Side-chain swaps in an antibody against glutathione peroxidase

The antibody covers a surface of strands and loops on a glutathione peroxidase from Betaproteobacteria, where hydrophobic side chains lie among lysines and arginines. All structures and binding outcomes here are computed predictions, and none has been measured experimentally.

Target sequence: MTDTPARPEMPDRLSTDPRSPHHVRAIFEHDIGIRFNGKDRGDVAEYCISEGWIRVPAGKTVDRKGQPLLIKLKGTVEAYYR

Starting antibody Fv: VH: QVQLQESGPGLVKPSETLSLTCTVSGGSKSSDAYWWGWIRQPPGKGLEWIGSINEDGDTYYNPSLKSRVTISVDTSKNQFSLKMNSMTAADTAVYYCARMTFFFRPDGTPIDGPAVEYWGQGTLVTVSS VL: QSALTQPPSVSGAPGQRVAISCTGSSANNIGGYTVHWYQQLPRTAPKLLIYGNSNRPSGVPDRFSGSQSGTSASLVITGLQPEDEADYFCQSSGGSGAALVFGTGTKVTVL

Here is the predicted structure of the unmutated complex.
Amino acid sequence: MTDTPARPEMPDRLSTDPRSPHHVRAIFEHDIGIRFNGKDRGDVAEYCISEGWIRVPAGKTVDRKGQPLLIKLKGTVEAYYR
Amino acid sequence: QVQLQESGPGLVKPSETLSLTCTVSGGSKSSDAYWWGWIRQPPGKGLEWIGSINEDGDTYYNPSLKSRVTISVDTSKNQFSLKMNSMTAADTAVYYCARMTFFFRPDGTPIDGPAVEYWGQGTLVTVSS
Amino acid sequence: QSALTQPPSVSGAPGQRVAISCTGSSANNIGGYTVHWYQQLPRTAPKLLIYGNSNRPSGVPDRFSGSQSGTSASLVITGLQPEDEADYFCQSSGGSGAALVFGTGTKVTVL
């Protein structure tokens, strides 16, 4: 029987990109939710609570490297475990 | 209401660099996503996107112009600028600065691709010796 | 990036209906991408007329409507007025996201 480690506190900034210094793999082992301006969103690629923004894909558009184009939305961010 | 005004020389010699500035006035801060950019229109012809810059300073350029174009922003002056090297007669056009807006669907997701919500008046740039 | 194809001109009498098509050139089509429309009155800057395929900004009369179906988009003007005589451009993203791709333009003439 393996011990279940305590869940890490949700960080101030978190990215889904494994190459980002803000990627925390342990967080993604859990079911997490992001709420932006009071509404849950499933499309958040990165957030920052203290600076008050999220990055989300702009539909099917891609950036200059062919990866999903991310746009920054400013507002109130809450991150939580479900 | 957002207003955009181009400024810069109306005449540029061949092989020289075009430098234009767009001054942004009006409007209120918003959660909407805005990019800034430049579009040109040769006399009597269609519209050509030159490039865009976002608030993080990331730039996106028309591939056919990329080697000659630099777009930058100066937030302290509410300005953004265009530099285009190696001008030729084919670059004679009206140059517009623009604000691109990512509009949202009712469910709060962005519409694919931005629209040009605001256009400057345009400034004619003639390339002639 | 290839321009989007529009008819060079269309014409109608006052009160009539005109339609302007906008189609992708080949692999760089409209399918899956949003189309916006601009009106350019003579000797003026373009202005946004329709965004998100079919939405009218405030101040645009409801006689202007947009739609998209498959690989083409359409702008329809009903109740054609003399002041509608202008150039009309469609625009979408070119497959690499940040690129703005304009249509070839359509001159609307009111007879």

Antibody residues are marked heavy or light and numbered sequentially along each chain. Each trial modifies the baseline, the best design so far, and is compared with it.

Trial 1 swaps heavy Phe102 to Val and heavy Phe104 to Trp in CDR-H3. The first ring rests against target Ala58, Leu69 and Ile71, the second against target Leu73. Together, the swaps severely impair predicted binding and are dropped. No reliable bound structure emerges. Valine may underfill the hydrophobic patch, or tryptophan may crowd its edge.

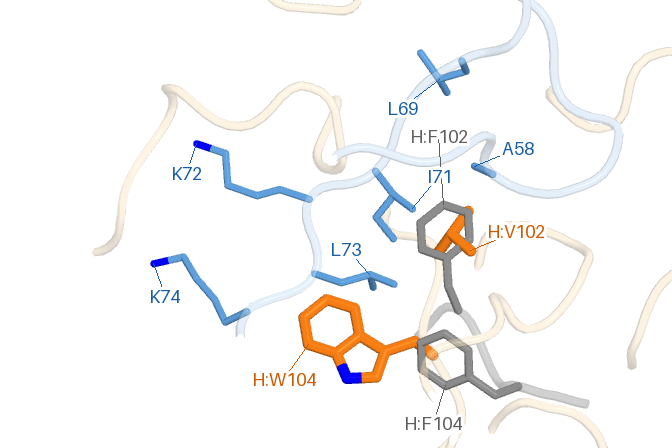
Heavy Phe102 to Val and Phe104 to Trp, with old side chains gray, new ones orange, and target residues including Ala58, Leu69, Ile71 and Leu73 blue. Each close-up shows one of several predicted models, with close polar atoms joined by dashes; the description keeps to bonds found in a majority of the models.

Trial 2 swaps heavy Ser31 to Thr in CDR-H1 and heavy Tyr60 to Ala in CDR-H2. The serine grazes target Leu73 and Lys74, while the tyrosine lies against target Asp63, Arg64 and Leu69. Predicted affinity is reduced, so the baseline stands. The variant's placement is uncertain. Losing the broad ring is a plausible cause, though neither swap is tested alone.

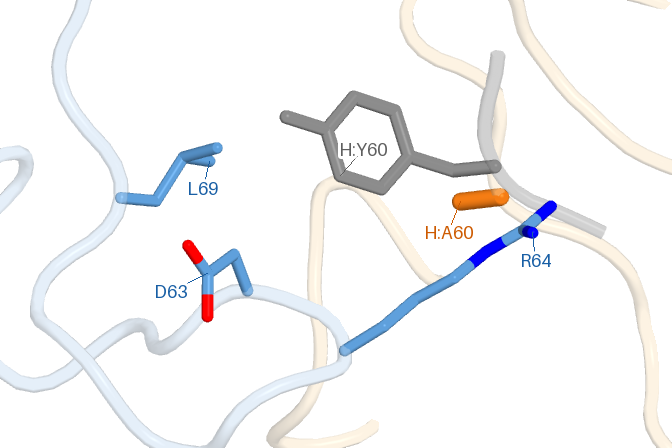
Heavy Tyr60 to Ala, with target Asp63, Arg64 and Leu69.

Trial 3 swaps heavy Ala33 to Leu in CDR-H1, where alanine contacts target Ile71. The modelled complex stays about as strong, and alanine remains. Leucine reaches target Leu73 instead, while heavy Glu55 loses its salt bridge to target Lys74. The gain and loss may cancel.

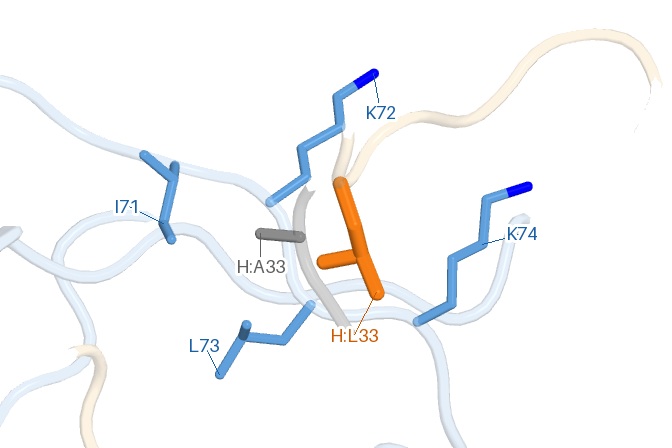
Heavy Ala33 to Leu, with target Ile71 through Lys74.

Trial 4 swaps heavy Glu55 to Gln in CDR-H2 and heavy Pro110 to Lys in CDR-H3. The glutamate pairs with target Lys74, and the proline nestles against target Val56 and Ile71. The swaps sharply impair predicted binding and are discarded. No dependable pose is found. Both make the antibody more positive against a basic surface, so either could be responsible.

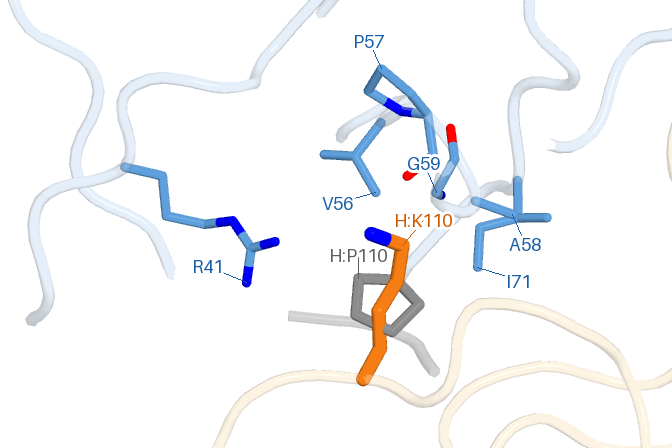
Heavy Pro110 to Lys, with target residues including Val56, Ala58 and Ile71.

Trial 5 swaps light Gly97 to Pro in CDR-L3, where glycine skims target Thr61 and Val62. Predicted affinity improves, and this becomes the baseline. Proline presses against target Arg64. Its ring probably adds contact surface and may stiffen the loop.

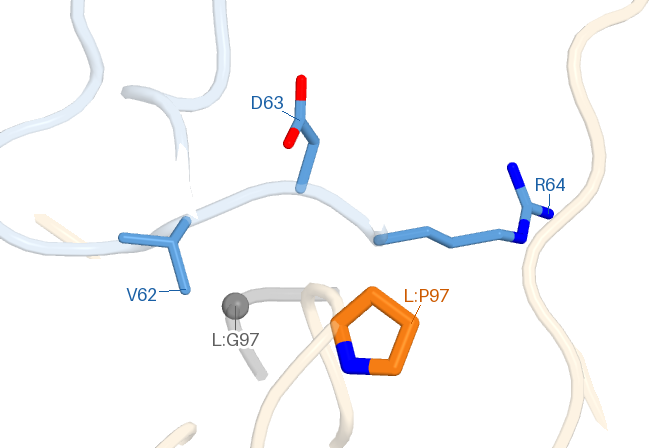
Light Gly97 to Pro, with target Val62, Asp63 and Arg64.

Trial 6 swaps heavy Ile111 to Val in CDR-H3 and light Ala98 to Thr in CDR-L3. The isoleucine just reaches target Ala58. The alanine shares a backbone hydrogen bond with target Val62 and contacts target Leu69. Owing to the pair, the modelled complex weakens, and neither is kept. Valine makes no consistent contact, and threonine only brushes target Thr61, Val62 and Leu69. Its branch may disturb the backbone pairing, though the valine could also matter.

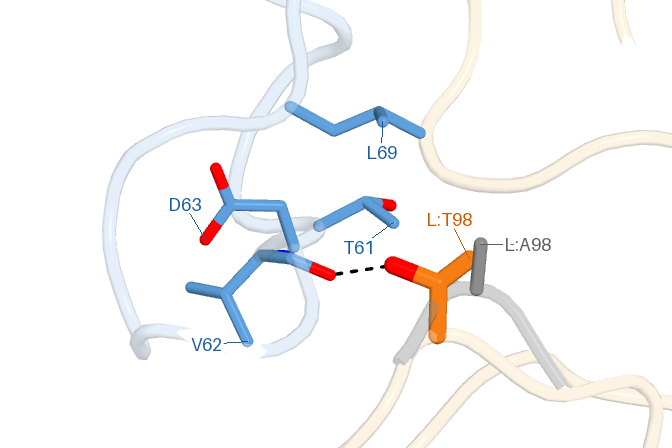
Light Ala98 to Thr, with target Thr61, Val62, Asp63 and Leu69.

Trial 7 swaps heavy Asp56 to Ile in CDR-H2, where aspartate forms salt bridges with target Arg55 and Lys72. The swap greatly impairs predicted binding and is dropped. The antibody cannot be placed with confidence. A hydrophobic side chain presumably leaves those positive charges without a partner.

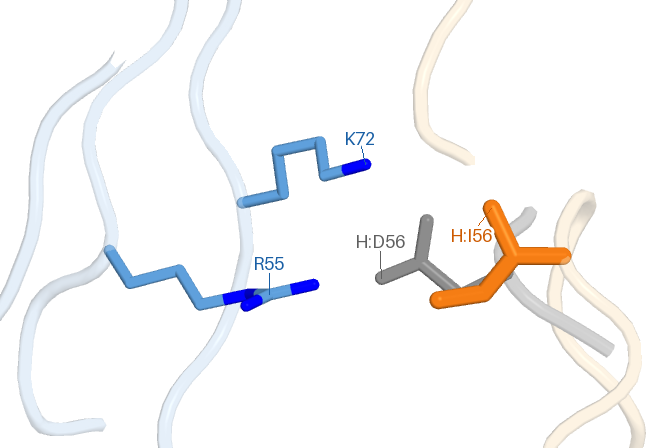
Heavy Asp56 to Ile, with target Arg55 and Lys72.

Trial 8 swaps light Tyr33 to Asn in CDR-L1, where the ring leans on target Lys60. Predicted affinity is essentially unchanged, and tyrosine stays. Asparagine has no lasting contact with the target, which suggests that the ring's contact contributes little.

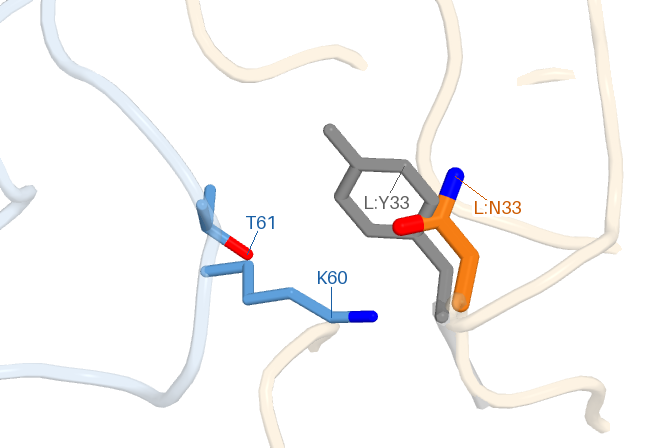
Light Tyr33 to Asn, with target Lys60 and Thr61.

Trial 9 swaps heavy Gly108 to Ala in CDR-H3 and light Ser93 to Tyr in CDR-L3. The glycine backbone hydrogen-bonds to target Arg41, and the serine grazes target Thr61. The modelled complex weakens drastically, so the baseline holds. There is no trustworthy pose to inspect. The heavy loop may need glycine's backbone freedom, or tyrosine may be too bulky.

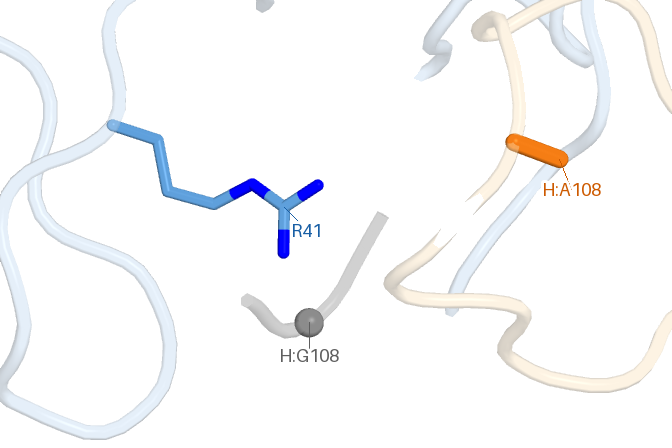
Heavy Gly108 to Ala, with target Arg41.

Trial 10 swaps heavy Ile111 to Leu and light Pro97 to Gly. The isoleucine lightly touches target Ala58, and the proline sits against target Arg64. The swaps boost predicted binding, and both carry forward. Leucine brushes target Ala58 and Gly59, while light Gly97 takes over the backbone bond to target Val62 from light Ala98. This design differs from the start only at heavy Leu111, which points to a benefit from leucine, although its faint contacts do not explain why.

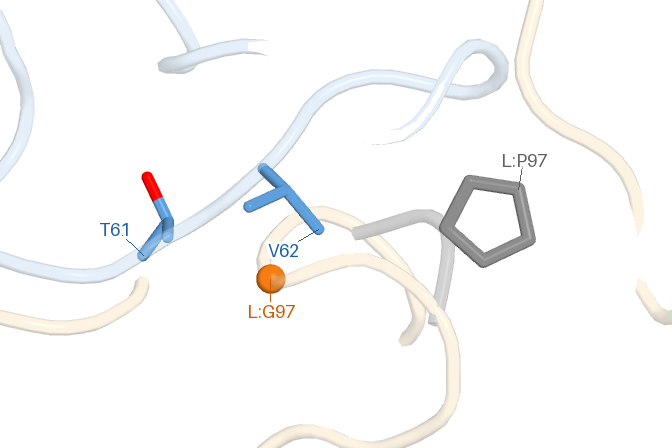
Light Pro97 to Gly, with target Thr61 and Val62.

Trial 11 swaps light Ala98 to Gln, where alanine now only skims target Val62 and Leu69. Predicted affinity is reduced, and alanine stays. Glutamine does add a hydrogen bond to the backbone of target Asp63. Taken with the earlier threonine, this suggests that extra bulk here costs more than a polar contact repays.

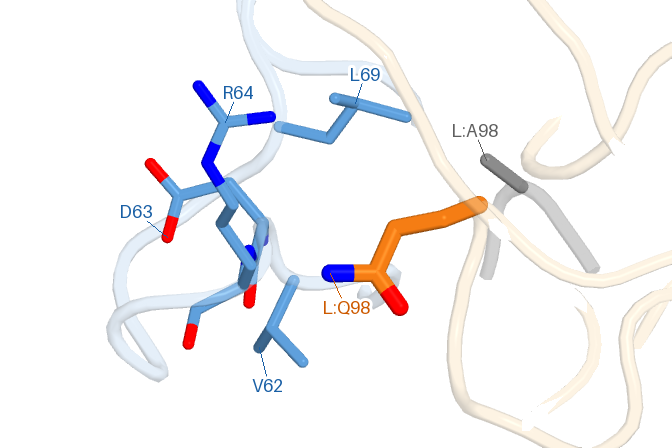
Light Ala98 to Gln, with target Val62, Asp63, Arg64 and Leu69.

Trial 12 swaps light Ser96 to Thr in CDR-L3, where serine rests on target Val62. Owing to this swap, the modelled complex strengthens, giving a new baseline. Threonine lightly touches target Thr61 through Arg64, and light Gly95 gains a backbone hydrogen bond with target Val62. The branched side chain may help by shaping the loop for that pairing.

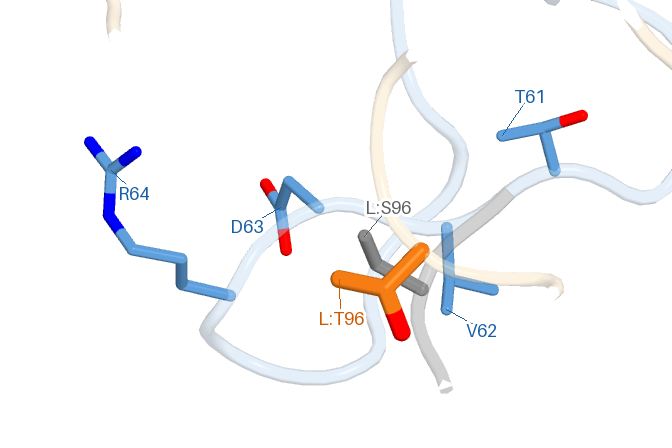
Light Ser96 to Thr, with target Thr61 through Arg64.

Trial 13 swaps heavy Asp56 to Thr and heavy Pro110 to Val. The aspartate bridges target Arg55 and Lys72, and the proline fits against target Val56, Ala58 and Ile71. The pair severely impairs predicted binding and is discarded. No convincing pose results. Losing the negative charge could suffice, as trial 7 suggests, so valine's effect is unknown.

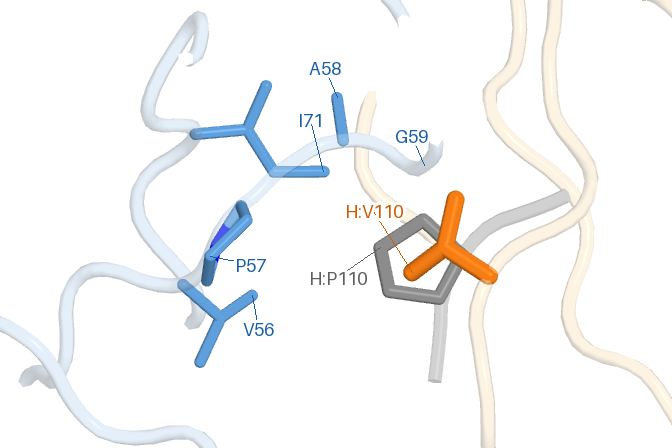
Heavy Pro110 to Val, with target Val56 through Gly59 and Ile71.

Trial 14 swaps heavy Tyr60 to Phe and heavy Leu111 to Phe. The tyrosine lies against target Asp63 and Arg64, and the leucine grazes target Ala58 and Gly59. Predicted affinity falls, and neither is kept. Heavy Phe60 contacts target Leu69 instead, and heavy Phe111 just reaches target Ala58. Heavy Asp112 trades target Lys60 for Gly59 and Thr61, while the light Gly31 backbone bonds to that lysine. Tyrosine's hydroxyl may suit the polar loop, but either swap could drive this rearrangement.

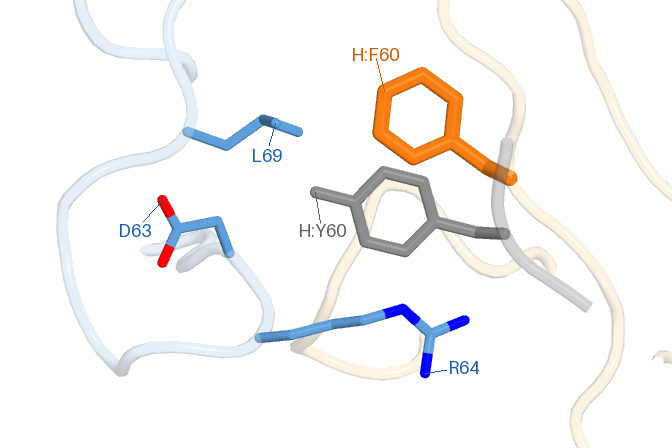
Heavy Tyr60 to Phe, with target Asp63, Arg64 and Leu69.

Trial 15 swaps heavy Phe104 to Trp alone, at its contact with target Leu73. The modelled complex weakens, and the baseline stands. Tryptophan still meets that leucine, so the contacts do not explain the loss, though the larger ring may fit less comfortably. The steeper drop in trial 1, on an earlier baseline, hints that replacing heavy Phe102 also hurts.

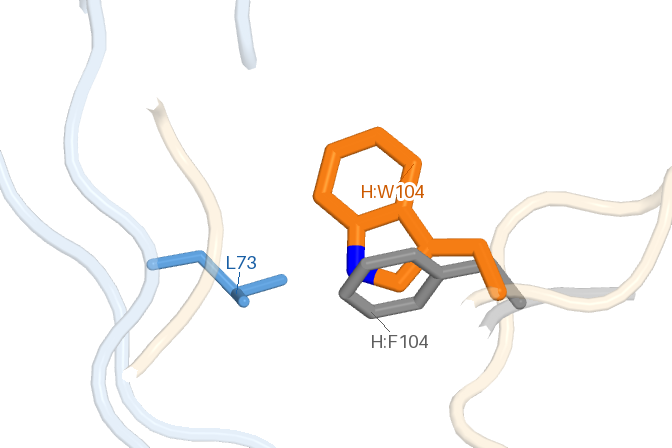
Heavy Phe104 to Trp, with target Leu73.

Trial 16 swaps heavy Thr59 to Arg in CDR-H2, where the backbone hydrogen-bonds to target Arg64. The swap does not appreciably alter predicted binding, and threonine remains. Arginine keeps the same bond, probably because a backbone contact here depends little on the side chain.

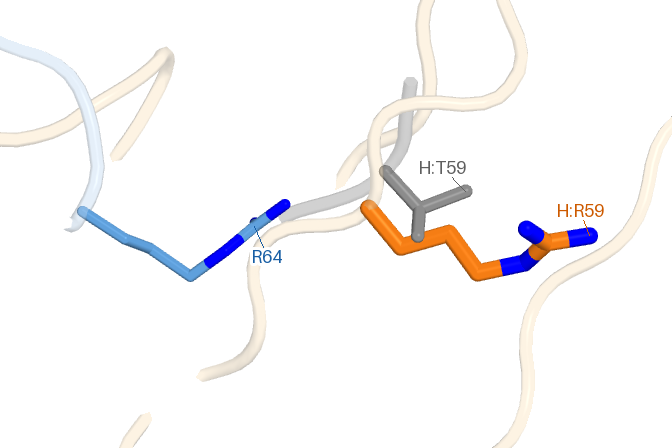
Heavy Thr59 to Arg, with target Arg64.

Trial 17 swaps heavy Asp32 to Ser in CDR-H1 and heavy Phe104 to Leu. The aspartate skims target Lys72 through Lys74, and the ring rests on target Leu73. Predicted affinity improves, and both are kept. Serine brushes target Ile71 through Leu73, and leucine preserves the ring's contact. Heavy Trp35 gains contact with target Ile71, and heavy Asp112 leaves target Lys60 for a backbone bond to target Thr61. Smaller side chains may let the loops settle closer, but neither swap can be credited alone.

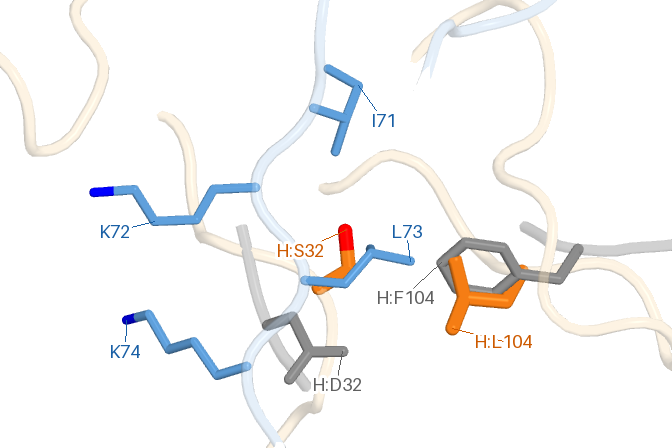
Heavy Asp32 to Ser and Phe104 to Leu, with target Ile71 through Lys74.

This design is the best overall, with far better predicted binding than the start. It carries heavy Asp32 to Ser, heavy Phe104 to Leu, heavy Ile111 to Leu and light Ser96 to Thr.

Final sequence: VH: QVQLQESGPGLVKPSETLSLTCTVSGGSKSSSAYWWGWIRQPPGKGLEWIGSINEDGDTYYNPSLKSRVTISVDTSKNQFSLKMNSMTAADTAVYYCARMTFFLRPDGTPLDGPAVEYWGQGTLVTVSS VL: QSALTQPPSVSGAPGQRVAISCTGSSANNIGGYTVHWYQQLPRTAPKLLIYGNSNRPSGVPDRFSGSQSGTSASLVITGLQPEDEADYFCQSSGGTGAALVFGTGTKVTVL

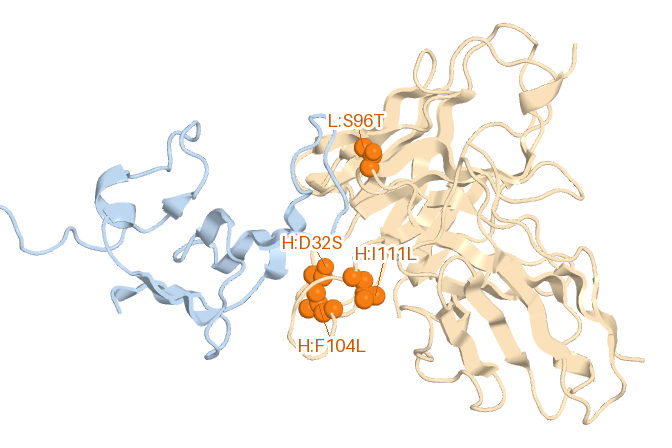
The whole final complex, with the target pale blue, the antibody pale orange, and side chains that differ from the start as orange spheres.

Against this target, the predictions favor a hydrophobic center bordered by acidic side chains. Heavy Trp35, Phe102 and Pro110 cover the patch formed by target Val56, Ala58, Leu69 and Ile71, while a moderately sized hydrophobic residue at heavy 104 meets target Leu73. Heavy Asp56, paired with target Arg55 and Lys72, is the clearest requirement. Heavy Glu55 pairs with target Lys74, and heavy Tyr60 lies against target Asp63 and Arg64.

The predictions also favor compact residues that allow backbone hydrogen bonds: heavy Ser31 and Ala33 along the target strand, heavy Gly108 at target Arg41, and light Gly95 and Gly97 at target Val62. Light Thr96 and heavy Leu111 appear to help despite little direct contact, while heavy 59 and light 33 tolerate the swaps tried. The predictions argue against removing the charge at heavy 56, placing tryptophan at heavy 104 or enlarging light 98. Less certainly, since the evidence comes from paired swaps, they also disfavor shrinking heavy Tyr60 or Phe102 and replacing heavy Gly108 or Pro110.